The target is holo-[acyl-carrier-protein] synthase from Erysipelothrix, the enzyme that attaches a phosphopantetheine arm to acyl carrier protein.

Target sequence: MEHLNLQFQIKPGTDIVYMPRFIDKVDDARWITKILTPKEQTLFYRLQSPKRRLEFICGRFAAKEAYSKAKGVGIGEIDFLDVEILADDLGKPVSECMNVSISHDQDYALAMVIVYENI

Starting nanobody: EVQLQASGGGFVQPGGSLRLSCAASGAISNIVKMGWFRQAPGKEREFVSAISVKARTRHYYADSVKGRFTISRDNSKNTVYLQMNSLRAEDTATYYCAWELRTPLGRNSIYWGQGTQVTVSS

Predicted starting complex, target first:
């Protein structure tokens, strides 16, 4: 049975990505495999349009960077492939690593993450 | 509620080998990452190795131990290991294991073991 611990730290992280920076890389499978896990790649390749694919990978890129900022040193370094962000039935991003929200507007992708750490 | 017991330390000559174990007991939930740190007298605790199991299994090593140390996990026993080969005097330290868990309430916690002494001396 899980014990309730009322002593915790809330660790936020944010990141913003200028998506045109990656237009020439979104069709590069080698780059994609450095950023996305196999399950994330399955979701990525199901998208029909290049615009939605760019939004997807840039959003995940931003979220994984935001996670690294929120965690700080932790237990060693964090690689993009240590973090997996899938989708629920409504298409909203979900992760077992943190709470995450991803937005896109015009040329930018923004991610915000929250990590709750027990003290 | 989660307790870690590190063991397997000892006295060894340069070039020798030791295998450290870190067994976890208690309410083990979603394991995020497990690792080893060490602290020599008069120095700050430093990272040695980690294994990440969340999205896929990945192994991490400090530059000073790459090629000599191997981290591994026994999925069935809630135990992480550190195989230390080609030991050097500079590896002398107290070795601590650490586990990061994410609880069902969505909180991350890092748990630390008591430490086990490794002494490498000619």
């Amino acid at each position: 049975m899980e014990h309730l611990n009322l002593q915790f730290q809330i660790k936020p992280g944010t990141d913003i990505v200028y998506m045109p920076r990656f237009i020439d890389k979104v069709d590069d499978a080698r780059w994609i495999t450095k950023i996305l896990t196999p399950k994330e790649q399955t979701l990525f390749y199901r998208l029909q349009s290049p615009k939605r694919r760019l939004e997807f990978i840039c959003g995940r890129f931003a979220a994984k960077e935001a996670y690294s900022k929120a965690k700080g040193v932790g237990i060693g370094e964090i690689d993009f492939l240590d973090v997996e962000i899938l989708a629920d039935d409504l298409g909203k991003p979900v992760s077992e690593c943190m709470n995450v929200s991803i937005s896109h507007d015009q040329d930018y992708a923004l991610a915000m993450v929250i990590v709750y750490e027990n003290i | 509620e989660v307790q870690l017991q590190a063991s397997g330390g000892g006295f060894v000559q340069p070039g020798g080998s030791l295998r450290l174990s870190c067994a976890a007991s208690g309410a083990i939930s979603n394991i995020v990452k497990m690792g080893w740190f060490r602290q020599a007298p008069g120095k700050e605790r430093e990272f040695v190795s980690a294994i990440s199991v969340k999205a896929r299994t990945r192994h991490y090593y400090a530059d000073s131990v790459k090629g000599r140390f191997t981290i591994s996990r026994d999925n069935s026993k809630n135990t992480v290991y550190l195989q230390m080969n080609s030991l050097r005097a500079e590896d002398t330290a107290t070795y601590y294991c650490a586990w990061e868990l994410r609880t069902p309430l969505g909180r991350n916690s890092i748990y630390w073991g008591q430490g086990t002494q490794v002494t490498v001396s000619s």

The site on the target includes helix residues Tyr67 and Lys71, a loop around Ile75, an acidic stretch containing Asp79 and Asp82, a loop bearing Cys97, and a strand from Val115 to Asn118. Numbering is sequential along each chain and follows no antibody scheme. All structures and outcomes here are a model's predictions and have not been measured. The starting nanobody, which the model cannot place reliably on the target, is the first running best.

## Mutant 1: L105F

L105F, in CDR3, is predicted to impair binding and is dropped. Neither the leucine nor the bulkier phenylalanine version has a dependable pose, so contacts cannot explain the difference.

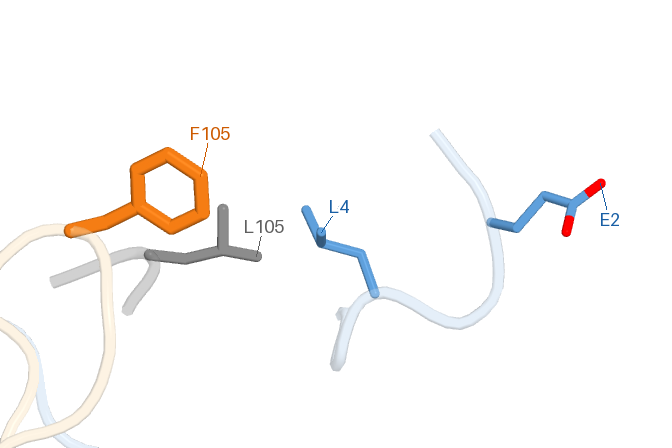
L105F with target Glu2 and Leu4, showing the old side chain in gray, the new one in orange and target residues in blue. These views use one predicted model apiece and draw its polar contacts as dashes; the text goes by what most predictions agree on, which may be fewer bonds.

## Mutant 2: K33A and N108D

With K33A in CDR1 and N108D in CDR3, computed binding is essentially unchanged. Removing a positive charge and adding a negative one leaves the placement uncertain, and the starting design remains the running best.

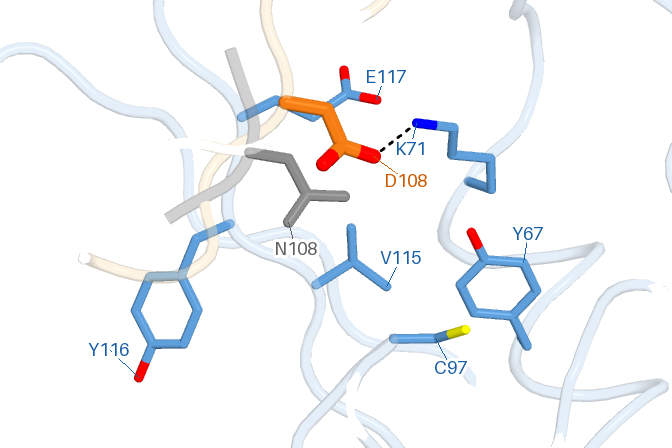
N108D with target Tyr67, Lys71, Cys97 and Val115 to Glu117.

## Mutant 3: K54L and N108Y

Predicted affinity rises sharply with K54L in CDR2 and N108Y in CDR3, and both are carried forward. The nanobody now adopts a defined pose, with its Leu54 resting against target Cys97.

Binder Tyr108 hydrogen-bonds to target Tyr67 and the backbone of Cys97, and lies against Lys71 and Val115. Its own backbone pairs with those of target Tyr116 and Asn118. Tyrosine plausibly suits this spot because it offers a broad ring for nonpolar surfaces and a hydroxyl for polar partners, although this mutant cannot apportion the gain between the two substitutions.

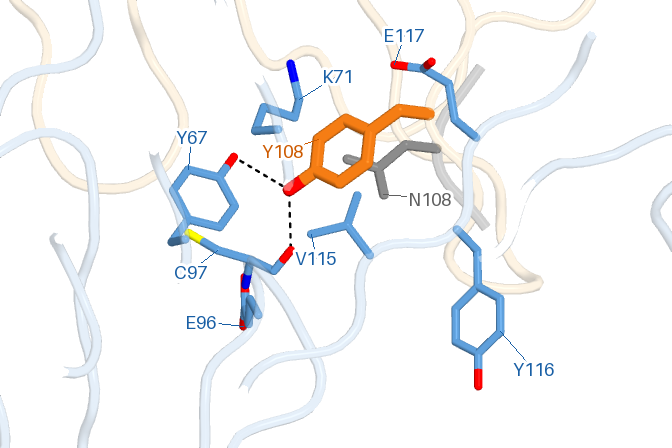
N108Y with target Tyr67, Lys71, Cys97, Val115 and Tyr116.

## Mutant 4: R56G and Y108R

The mutant combining R56G in CDR2 with Y108R underperforms badly in silico and is set aside. Binder Arg56 leans on target Pro38, whereas glycine makes no lasting contact. Binder Arg108 still hydrogen-bonds to target Tyr67 and reaches Cys97 and the Asp82 backbone, but gives up the contacts with Lys71 and the strand.

The pose shifts: binder Leu54 moves from target Cys97 to Asp82, which gains a salt bridge from binder Lys33 and loses a hydrogen bond from binder Tyr60. The new contacts apparently cannot make up for the old.

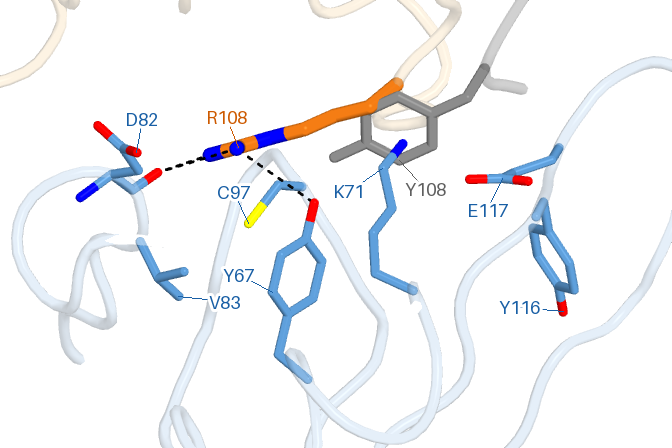
Y108R with target Tyr67, Lys71, Asp82, Cys97 and Tyr116.

## Mutant 5: R58Y and P104L

R58Y in CDR2 and P104L in CDR3 are together expected to reduce affinity greatly, so neither is kept. In the running best, binder Arg58 forms salt bridges with target Asp79 and Asp82 and touches Leu81, while binder Pro104 only grazes target Glu2. The mutant has no reliable pose. Lost charge pairing could be responsible, as could a change in loop shape without the rigid proline.

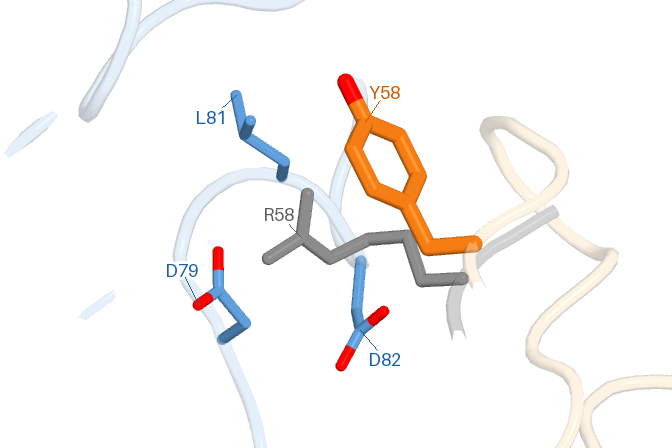
R58Y with target Asp79, Leu81 and Asp82.

## Mutant 6: R107Y and Y108A

Computed binding goes down steeply with R107Y and Y108A, and the running best stands. Binder Arg107 normally lies across target Phe8, Tyr116 and Asn118, hydrogen-bonding to Asn118 and the Asn5 backbone. With both CDR3 neighbors replaced, the model no longer settles on a pose. Alanine cannot fill the space of the Tyr108 ring, and a tyrosine one position earlier seems to be no substitute.

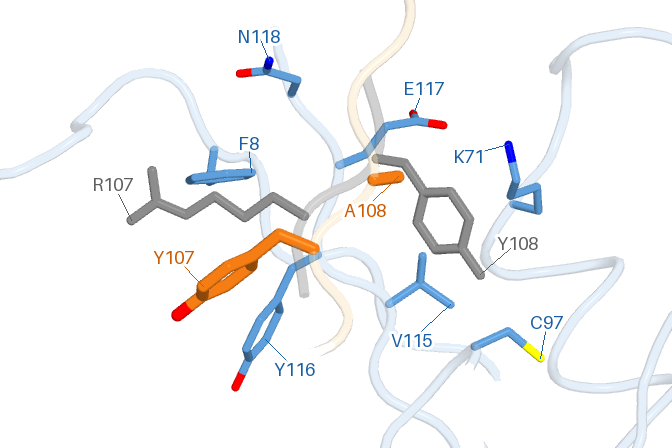
R107Y and Y108A with target Phe8, Lys71, Cys97 and Val115 to Asn118.

## Mutant 7: Y108K

Y108K alone is predicted to impair binding severely and is rejected. The defined pose disappears, which singles out binder Tyr108 as important. A flexible lysine probably cannot reproduce the ring's fit against target Val115, and it would bring a positive charge near target Lys71.

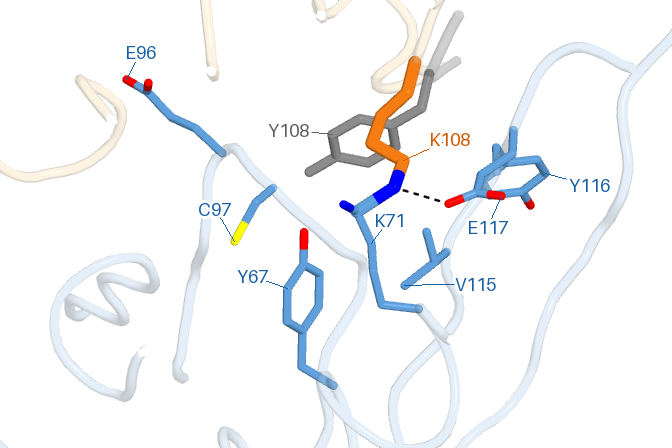
Y108K with target Tyr67, Lys71, Cys97 and Val115.

## Mutant 8: T103R and R107K

Predicted affinity falls a long way with T103R and R107K in CDR3, and both are discarded. Binder Thr103 only brushes target Asn118, a residue that binder Arg107 also engages, and the mutant cannot be placed with confidence. A large arginine at 103 may crowd this corner, or lysine at 107 may fit it poorly despite conserving the charge.

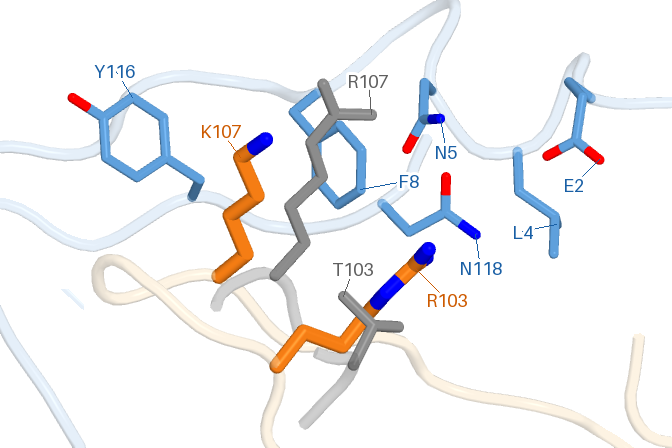
T103R and R107K with target Glu2, Asn5, Phe8, Tyr116 and Asn118.

## Mutant 9: A98L and S109N

The CDR3 pair A98L and S109N underperforms in silico by a wide margin, leaving the running best unchanged. Beforehand, binder Ala98 sits against target Ile75 and binder Ser109 hydrogen-bonds to target Asn118; afterward, no clear pose remains. Both new side chains are larger, so crowding at either position is a reasonable guess.

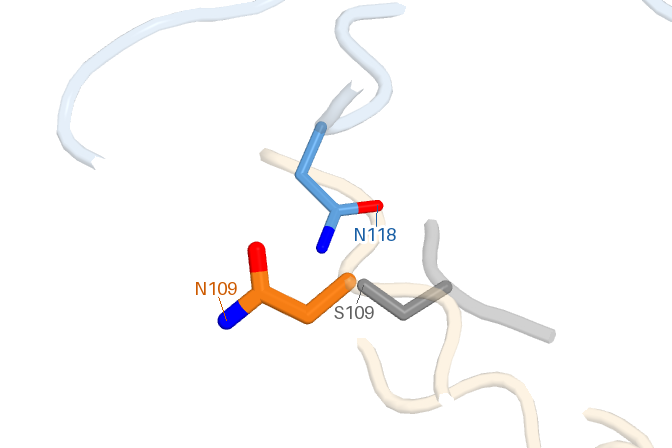
S109N with target Asn118.

## Mutant 10: T103D

T103D is expected to enhance affinity and joins the running best. Where threonine hardly reaches target Asn118, binder Asp103 forms a hydrogen bond with it, while binder Arg107 loses its own bond to that residue. A carboxylate is a good acceptor for an amide side chain, which may make the exchange worthwhile.

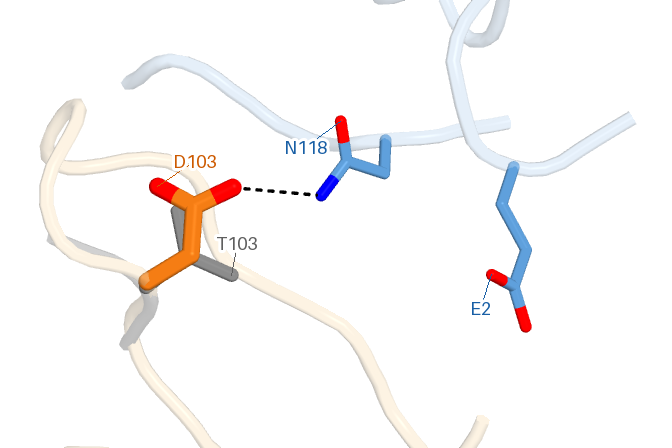
T103D with target Glu2 and Asn118.

## Mutant 11: A98K and Y108M

With A98K and Y108M, computed binding goes down markedly, and neither is retained. The pose becomes uncertain. Methionine is hydrophobic but lacks the ring and hydroxyl that binder Tyr108 presents to target Val115, Tyr67 and Cys97. Lysine at 98 would put a long, charged side chain where alanine lightly touches the nonpolar target Ile75. Either could account for the loss.

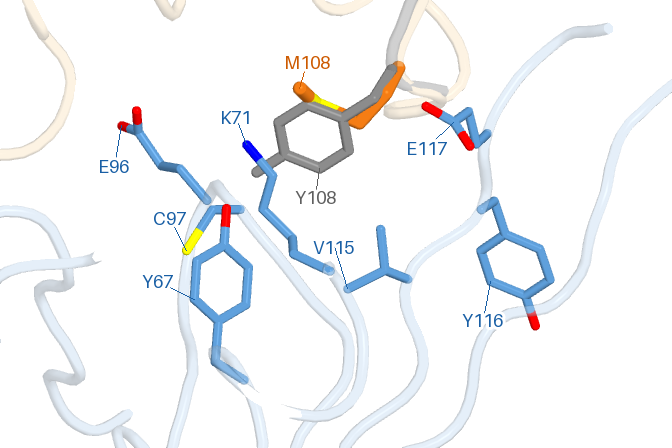
Y108M with target Tyr67, Lys71, Cys97 and Val115.

## Mutant 12: E100Q

E100Q, in CDR3, is predicted to impair binding substantially, so the glutamate stays. Both side chains lie against target Ile75, but the salt bridge from binder Glu100 to target Lys71 becomes an ordinary hydrogen bond with glutamine. Because the two residues are almost the same shape, the negative charge is most likely what matters.

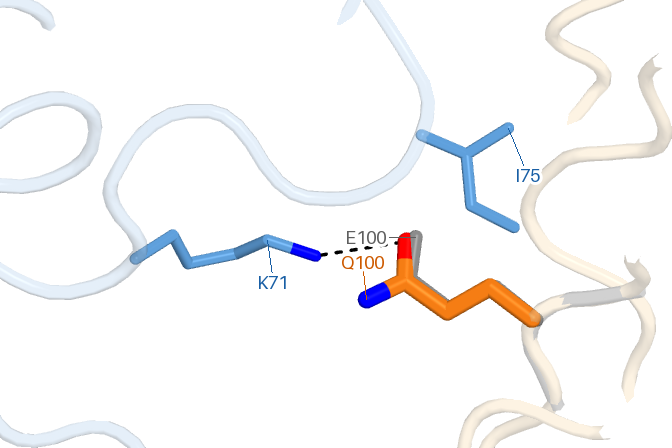
E100Q with target Lys71 and Ile75.

## Mutant 13: R56N and R58G

The mutant carrying R56N and R58G outperforms the running best in silico and replaces it. Binder Asn56 only skims target Thr37, Pro38 and Leu81, where arginine rested on Pro38. Binder Gly58 gives up the salt bridges to target Asp79 and Asp82.

Elsewhere, binder Lys33 gains a salt bridge to target Asp82, and binder Ala55 moves from Asp82 to target Glu84. Smaller CDR2 side chains may let these neighbors fit better. The Arg58 salt bridges are dispensable here, so their loss alone is a doubtful explanation for mutant 5.

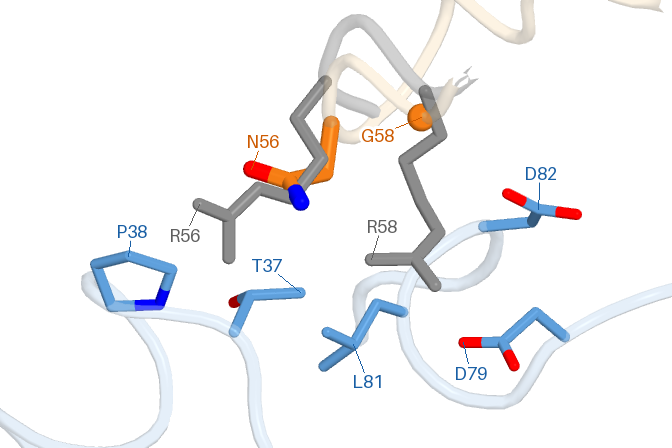
R56N and R58G with target Thr37, Pro38, Asp79, Leu81 and Asp82.

## Mutant 14: R107I and S109R

Predicted affinity holds about level with R107I and S109R, and they are not adopted. Binder Ile107 still covers target Phe8, Tyr116 and Asn118, and binder Arg109 takes over the hydrogen bond to the target Asn5 backbone. Binder Tyr108 gains packing against target Tyr67 and Cys97.

On the other hand, binder positions 103 and 109 lose their hydrogen bonds to target Asn118, and binder Glu100 comes near the like-charged target Glu117. The gains and losses appear to cancel.

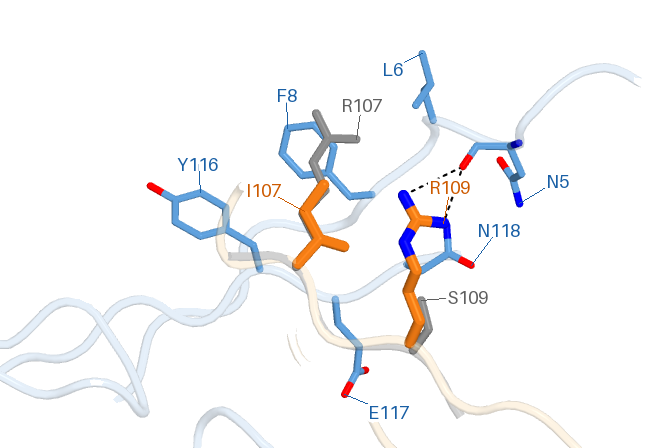
R107I and S109R with target Asn5, Phe8 and Tyr116 to Asn118.

## Mutant 15: G58R and S109R

G58R with S109R is expected to reduce affinity, and the running best is kept. Binder Arg58 recovers its salt bridges to target Asp79 and Asp82, while binder Arg109 touches target Asn118 without serine's hydrogen bond. The cost could lie at either position, but added salt bridges clearly do not guarantee a better prediction.

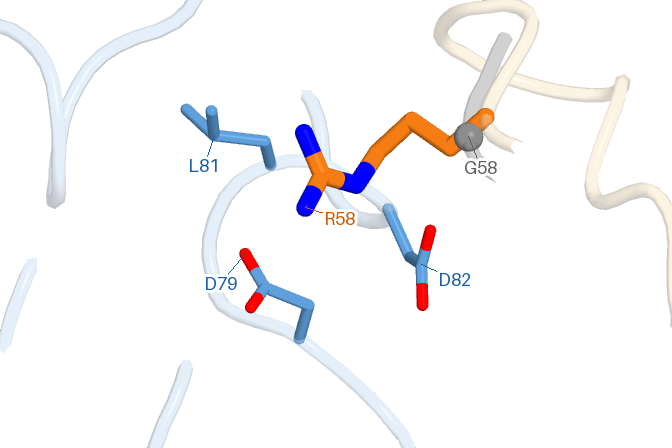
G58R with target Asp79, Leu81 and Asp82.

## The resulting design

The best design overall is mutant 13, which carries K54L, R56N, R58G, T103D and N108Y. It far outperforms the starting nanobody in silico and has a confidently modelled interface.

Final sequence: EVQLQASGGGFVQPGGSLRLSCAASGAISNIVKMGWFRQAPGKEREFVSAISVLANTGHYYADSVKGRFTISRDNSKNTVYLQMNSLRAEDTATYYCAWELRDPLGRYSIYWGQGTQVTVSS

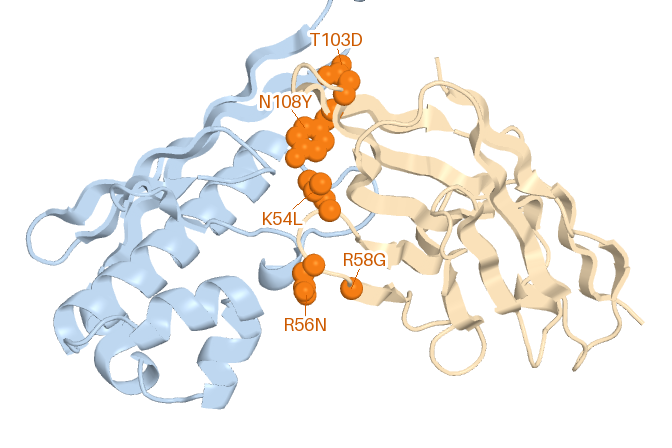
The final complex, with the target in pale blue, the binder in pale orange and side chains that differ from the start as orange spheres.

## What this target wants from a binder

The predictions favor an interface built on CDR3. The clearest preferences are tyrosine at binder position 108, linking target Tyr67 and Cys97 to the Val115 to Asn118 strand, and a negatively charged glutamate at 100, facing target Lys71. Aspartate is favored over threonine at 103, where it joins binder Ser109 in hydrogen-bonding to target Asn118. Position 107 covers target Phe8 and Tyr116 with arginine, or with isoleucine when paired with Arg109.

In the modelled complex, binder Phe37, Ala98 and Ile110 give target Ile75 nonpolar surroundings, binder Leu54 meets target Cys97, and binder Lys33, Ser52 and Tyr60 supply charged and polar partners for target Asp82. None of these is tested alone. Asparagine at 56 and glycine at 58 are favored as a pair over two arginines.

The predictions argue against replacing binder Tyr108 or neutralizing Glu100. Less certainly, since the evidence comes from paired substitutions, they also disfavor large side chains at 98, arginine at 103, and restoring arginine at 58 merely to gain salt bridges.